Mutations in a minibinder against plant ribosomal protein uL6

The starting design was an 88-residue minibinder, modelled with its fifth strand and second helix against the large ribosomal subunit protein uL6 alpha-beta domain-containing protein from Mesangiospermae. Every structure and effect on binding described here came from computation, not experiment.

Target sequence: MEAKFFRFLKLVGVGFKARSESQGRELFLKLGFSHEVQFTAPPAVRVFCFKPNIICCTGIDKDRVHQFAGAVRSCKPPEVYKGKGILYIDEVIKTKPGKKQKK

Starting binder sequence: SIEEKFYAVYNIIKRLFNVEEVEKEKDYIRFYRKSKDLEIELEREKYALYIGVARGKRRVEIEFDDENMVKNARLFLEVMKDGFGLND

Predicted complex (target, then binder):
Amino acid sequence: MEAKFFRFLKLVGVGFKARSESQGRELFLKLGFSHEVQFTAPPAVRVFCFKPNIICCTGIDKDRVHQFAGAVRSCKPPEVYKGKGILYIDEVIKTKPGKKQKK
Amino acid sequence: SIEEKFYAVYNIIKRLFNVEEVEKEKDYIRFYRKSKDLEIELEREKYALYIGVARGKRRVEIEFDDENMVKNARLFLEVMKDGFGLND
Repeated sequence: MEAKFFRFLKLVGVGFKARSESQGRELFLKLGFSHEVQFTAPPAVRVFCFKPNIICCTGIDKDRVHQFAGAVRSCKPPEVYKGKGILYIDEVIKTKPGKKQKK
Repeated sequence: SIEEKFYAVYNIIKRLFNVEEVEKEKDYIRFYRKSKDLEIELEREKYALYIGVARGKRRVEIEFDDENMVKNARLFLEVMKDGFGLND
């Protein structure tokens, strides 16, 4: 049993969407440009989109996964005040404050 | 209905993760597997399901709110099972 690595990204912005193709080898992003931005995952990395605004980069090589995720994030970094962009979401996060524990 | 989707995802979680329910309410279930320090939270809202999967200090949580939410939740859960190394 091997542990795998992952990084999750979220697209924030009206009309921003992602899709994966070719069994996780290709990633296509709609980021408000006149055309889609395309990334090809290296052999050790696969990408999955569980929602149009969520990207999961996973693989058996930590450095490759992080490098690929970083390249994707760099094409539209988040604005300083939580504006539009691509941000990481794979850390310890509660959903909304007090969602379950308020009751 | 959201209720049917909630129980469909509940069953997927039970099948994939070998977890026990450690807290259960009408719209919320918390699952845990002590041997793996794995926590899963499933919550139902009026039109959405929230699923959180955590192991150690890493947690990913996604709101699913579309017609394909059960299918997309299954894919998410399968990726998390692999990503946390839970394929025994």

Binder residues Val60, Ile62, Leu75, Phe76, Val79, Met80 and Phe84 covered an aromatic patch formed by target Phe6, Phe8, Phe48 and Phe50. Binder Arg58 formed a salt bridge with target Asp90, while glutamates on the binder's first and third strands paired with target Lys96, Lys99 and Lys100. Each variant was made by mutating the parent sequence, meaning the best binder up to that point.

The first variant carried glutamate in place of Tyr28, aspartate in place of Glu43 and glycine in place of Met80, and the result was a large predicted loss of binding. No reliable complex emerged. Met80 had rested against target Phe6 and Phe8, and glycine probably both uncovered those rings and loosened the second helix, although shortening Glu43 could also have cost its salt bridge to target Lys99.

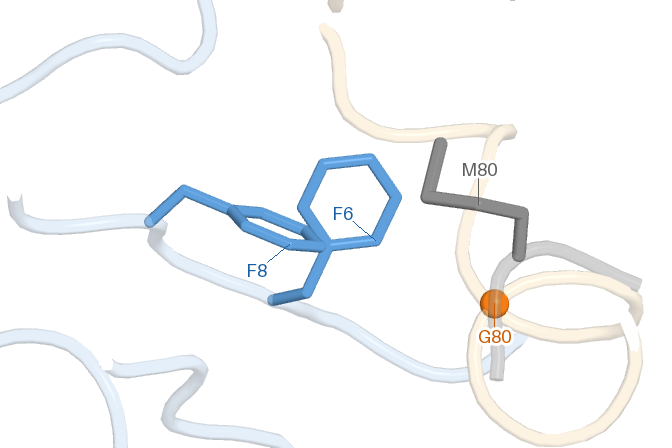
Glycine in place of Met80, overlaid on the parent pose, with the old side chain gray, the new residue orange and target Phe6 and Phe8 blue. Each close-up shows one of several predicted models, with close polar atoms joined by dashes; the text counts only contacts that most of the models share.

A variant with tyrosine in place of Glu4 and glutamine in place of Leu75 was set against the parent sequence, and its computed binding was about the same. Position 4, in the first helix, had no persistent target contact in either form. Glutamine lay against target Phe50 as leucine had, suggesting some tolerance for polarity there. The salt bridge from binder Glu43 to target Lys99 disappeared without evident cost.

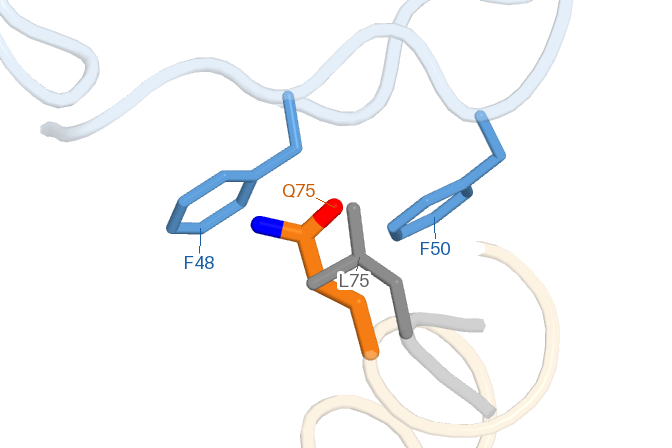
Glutamine in place of Leu75, near target Phe48 and Phe50.

For serine in place of Tyr50, tryptophan in place of Ile62 and valine in place of Phe84, the prediction was far worse. The binder could not be placed with confidence. Tryptophan may have crowded target Phe50 and Lys51, where isoleucine had fitted, while the smaller serine and valine may have lost contact with target Lys99 and Phe6, respectively.

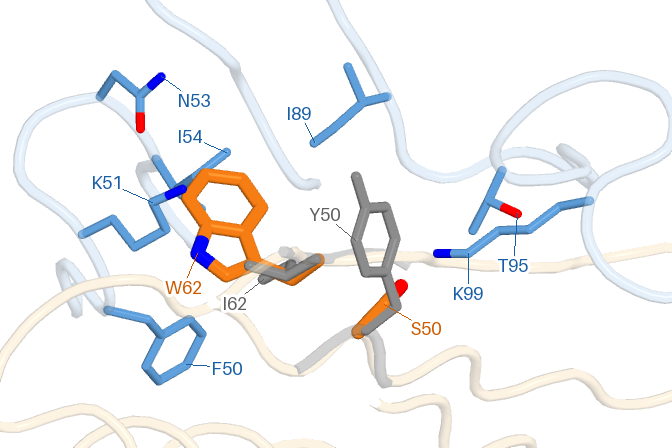
Tryptophan in place of Ile62 and serine in place of Tyr50, overlaid on the parent pose near target Phe50, Lys51 and Lys99.

Binding was next modelled with serine in place of Ala54 and glutamate in place of Asp82, and the result was parity with the parent sequence. Position 54, on the fourth strand, made no lasting contact. Asp82, in the second helix, had only grazed target Lys4, whereas the longer glutamate lay against it, with a salt bridge and a backbone hydrogen bond. The binder also shifted, separating its Glu43 from target Lys99 and its Val60 from target Phe6, which may have offset the new contacts.

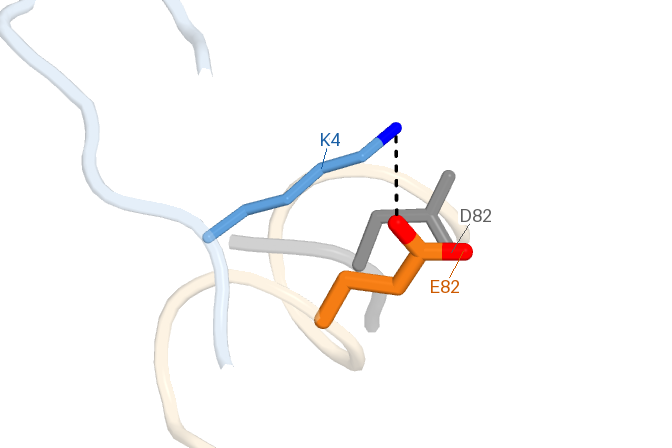
Glutamate in place of Asp82, beside target Lys4.

A variant with aspartate in place of Arg58, isoleucine in place of Asn72 and methionine in place of Phe84 was compared with the parent sequence, and its predicted binding was far inferior. The pose was uncertain. Arg58, on the fifth strand, had hydrogen-bonded to the backbone of target Phe6 and paired with target Asp90, so aspartate plausibly turned attraction into repulsion. The methionine also removed an aromatic partner of target Phe6.

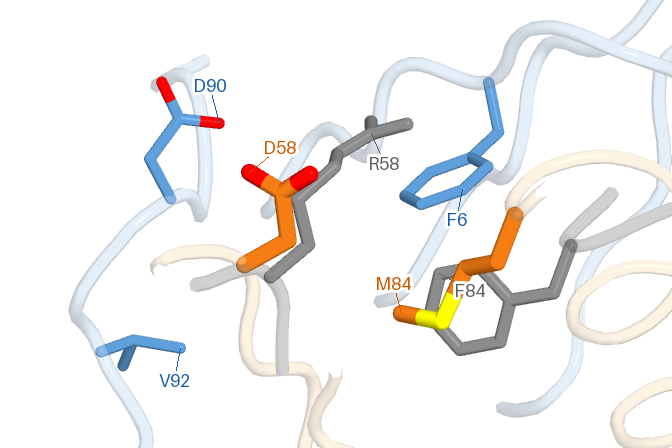
Aspartate in place of Arg58 and methionine in place of Phe84, near target Phe6, Asp90 and Val92.

For tryptophan in place of Arg58 and leucine in place of Ile62, the prediction was far better, and this variant became the parent sequence. Tryptophan exchanged the salt bridge to target Asp90 for a hydrogen bond and reached target Phe8 as well as Phe6. Its indole, a broad ring bearing a hydrogen-bond donor, appeared to suit this junction of aromatic and acidic residues. Leucine met target Phe8 and Ile54, whereas isoleucine had met Phe50 and Lys51.

The binder shifted, and its Lys57 and Arg59 formed backbone hydrogen bonds with target Ile93 and Glu91, respectively. Binder Asp37 gained a salt bridge to target Lys96, while binder Glu43 lost the one to target Lys99. Neither mutation could be credited alone.

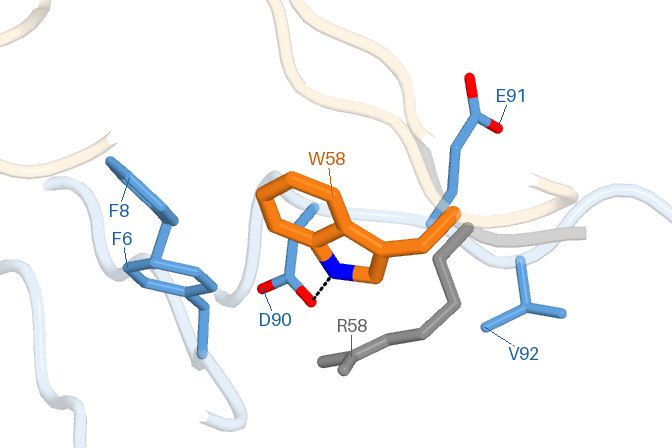
Tryptophan in place of Arg58, near target Phe6, Phe8, Asp90 and Glu91.

Binding was then examined with glutamine in place of Glu23, glutamine in place of Arg55 and methionine in place of Val79, giving a large predicted loss against the new parent sequence. No dependable arrangement was found. The strand residues Glu23 and Arg55 had made little or no contact in the parent, but Val79 had sat against target Phe48 and Phe50, where the longer methionine may not have fitted.

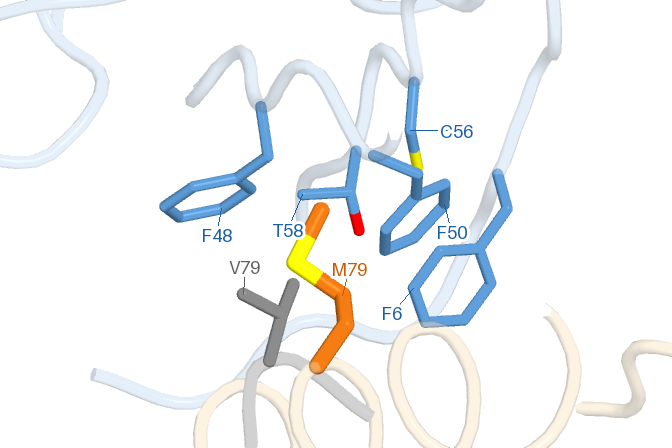
Methionine in place of Val79, near target Phe6, Phe48 and Phe50.

A variant with serine in place of Asp37 and phenylalanine in place of both Arg55 and Asn72 was far inferior to the parent sequence in computed binding. Serine, on the third strand, gave up the salt bridge to target Lys96, and Phe55 found no stable partner. In the second helix, Phe72 still touched target Phe50 but could not make asparagine's hydrogen bond to its backbone. The pose moved, breaking the hydrogen bonds from binder Lys57 to target Ile93 and from binder Trp58 to target Asp90. The added rings apparently did not repay these polar losses.

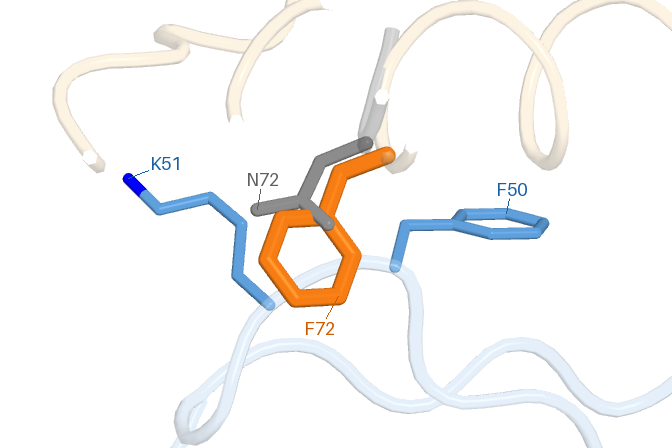
Phenylalanine in place of Asn72, near target Phe50 and Lys51.

For lysine in place of Arg59, glutamine in place of Phe64 and glutamate in place of Phe84, the prediction was far worse. The complex was poorly defined. On the fifth strand, Arg59 had lain along target Glu91 and Ile93, and Phe64 against target Lys51. Lysine kept the positive charge, so the likelier causes were the loss of two rings and the introduction of a carboxylate beside target Phe6.

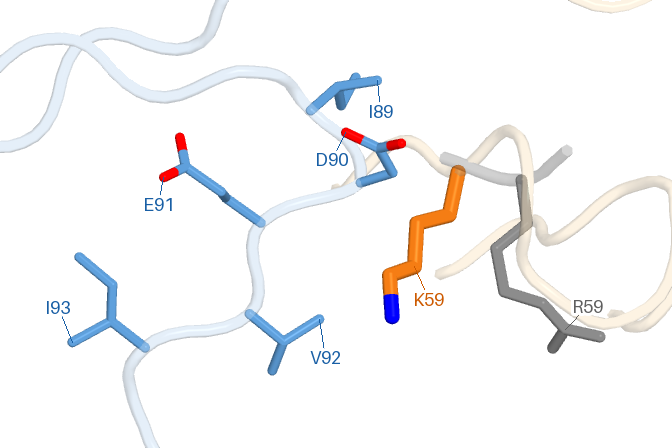
Lysine in place of Arg59, near target Asp90, Glu91 and Ile93.

Binding was modelled with arginine in place of Trp58 and isoleucine in place of Met69, and the result was a large loss. The restored arginine touched target Phe6, bonded to the backbone of Lys4 and paired with Glu91, but lacked tryptophan's contacts with Phe8 and Asp90. The binder shifted and lost its backbone bonds to target Glu91 and Ile93 and its salt bridge to Lys96. Because Leu62 was retained and helix position 69 made no steady contact, the result suggested that Trp58 held the parent pose.

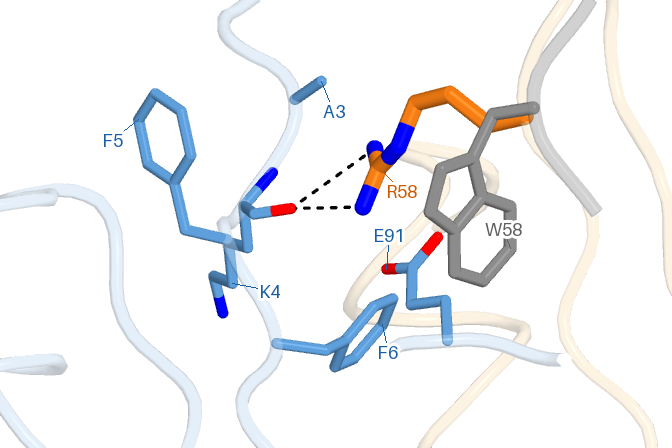
Arginine in place of Trp58, with the parent binder overlaid on the new pose near target Lys4, Phe6 and Glu91.

A variant with tyrosine in place of both Glu23 and Asn72 was set against the parent sequence, and its predicted binding was far inferior. It could not be positioned reliably. Glu23 had been clear of the target, whereas Asn72 had hydrogen-bonded to the backbone of target Phe50. As with phenylalanine, a bulky ring at position 72 may have disturbed that close approach.

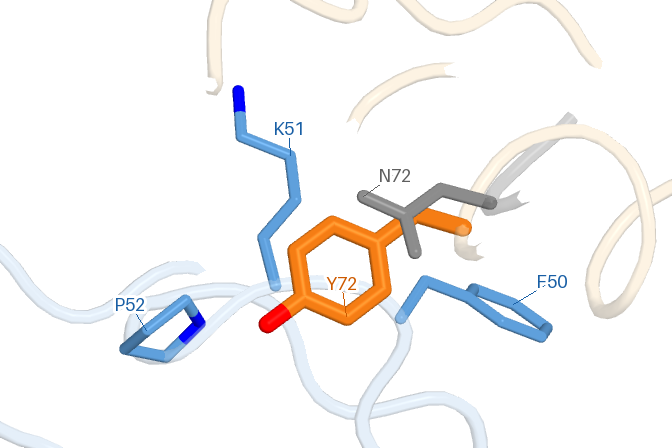
Tyrosine in place of Asn72, near target Phe50, Lys51 and Pro52.

For valine in place of both Phe76 and Gly85, the prediction was far worse. No trustworthy pose resulted. Phe76 had spanned target Phe8 and Phe50 from the second helix, and valine was probably too short to do so. Gly85 had only brushed target Met1, although a branched side chain could have strained its loop.

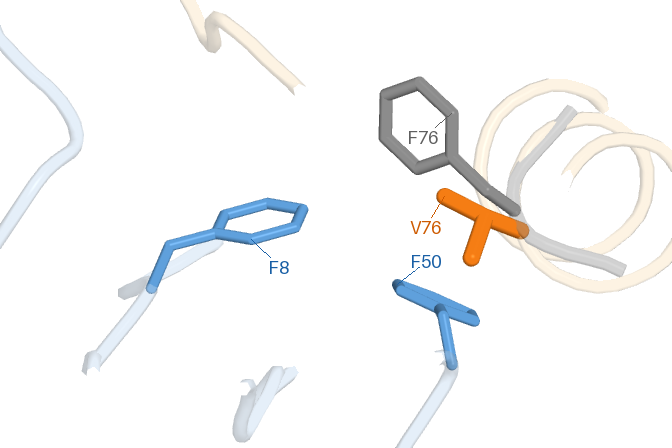
Valine in place of Phe76, overlaid on the parent pose near target Phe8 and Phe50.

Binding was examined with arginine in place of Lys36, tyrosine in place of Glu41 and serine in place of Glu63, and the result was a predicted loss. Loop position 36 stayed off the target, strand position 41 only skimmed the region around target Lys100, and Ser63 kept the backbone hydrogen bond to target Lys51. These contacts did not explain the decline. Elsewhere, binder Asn72 lost its hold on target Phe50, which may have contributed, and binder Asp65 lost a salt bridge to target Lys51.

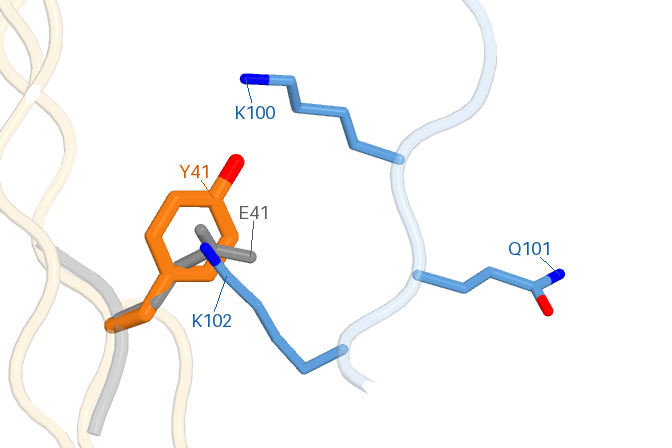
Tyrosine in place of Glu41, near target Lys100, Gln101 and Lys102.

A variant with methionine in place of Lys57 and tryptophan in place of Glu63 was inferior to the parent sequence in computed binding. Both positions kept their backbone hydrogen bonds, to target Ile93 and Lys51, respectively. Methionine, in the loop before the fifth strand, lay along target Ile93, Lys94 and Thr95 but lacked lysine's hydrogen bond to the Lys94 backbone. Binder Val60, Leu62 and Asp65 also lost contacts with target Ile89, Phe8 and Lys51, respectively, suggesting a less well seated strand.

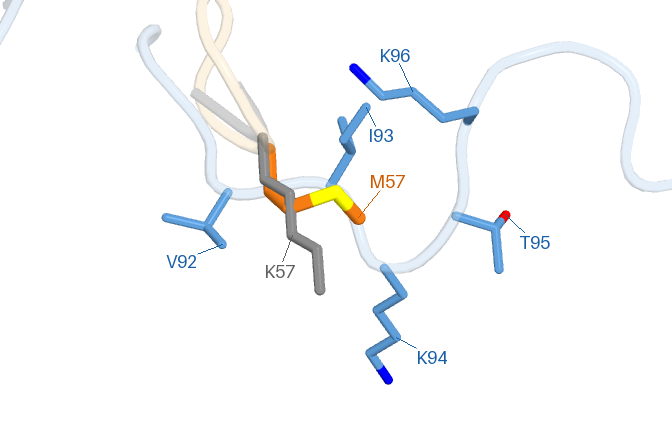
Methionine in place of Lys57, near target Ile93, Lys94 and Thr95.

For arginine in place of Trp58 and glutamate in place of both Arg59 and Asp82, the prediction was far worse. Arginine again missed target Phe8 and Asp90, and Glu59 lost the backbone bond to target Glu91, making only glancing contact with that loop. As the binder moved, its backbone bond to target Ile93 and salt bridge to Lys96 also broke. Glu82 kept a salt bridge to target Lys4 and added packing, which apparently could not compensate.

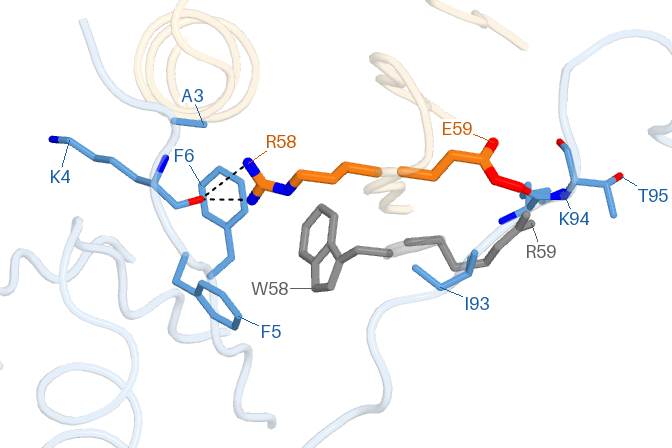
Glutamate in place of Arg59 and arginine in place of Trp58, near target Lys4, Phe6 and Ile93.

Binding was modelled with proline in place of Lys5, arginine in place of Glu20 and valine in place of Ile29, and the result was a gain, so these mutations were carried forward. They lay in the first helix, first strand and second strand, respectively, and none had a persistent target contact before or after. The contacts did not explain the improvement. Binder Asp65 lost its salt bridge to target Lys51 here too, suggesting that this pair was dispensable.

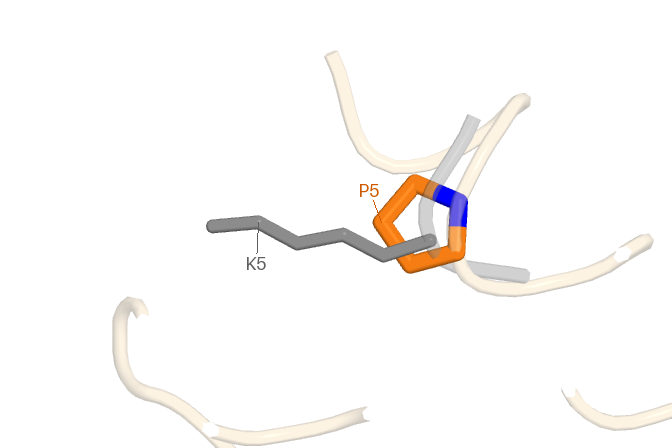
Proline in place of Lys5, with no target residue near enough to be drawn.

This variant was the best overall, with a confidently modelled interface and far better predicted binding than the starting design. It differed from the start by Pro5, Arg20, Val29, Trp58 and Leu62.

Final binder sequence: SIEEPFYAVYNIIKRLFNVREVEKEKDYVRFYRKSKDLEIELEREKYALYIGVARGKWRVELEFDDENMVKNARLFLEVMKDGFGLND

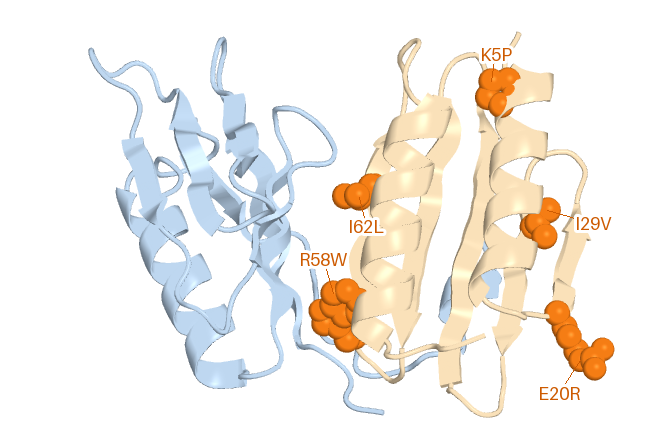
The final complex, with the target pale blue, the binder pale orange and the side chains that differ from the start as orange spheres.

The predictions favored a binder that covered target Phe6, Phe8, Phe48 and Phe50 with well-fitted hydrophobic side chains: phenylalanine at binder positions 76 and 84, methionine at 80, valine at 60 and 79, and leucine at 62. The best-supported preference was tryptophan at 58, which linked that patch to target Asp90. Around this core, the favored pose had backbone hydrogen bonds from binder positions 57, 59 and 63, a small polar asparagine at 72, and acidic residues at 37 and 82 facing target Lys96 and Lys4.

The predictions disfavored charged residues at binder position 58, smaller or nonaromatic residues at 76 and 84, glycine at 80, and added bulk at 62, 72 and 79, while tolerating glutamine at 75. Because every variant combined mutations, these preferences for single positions remained inferences.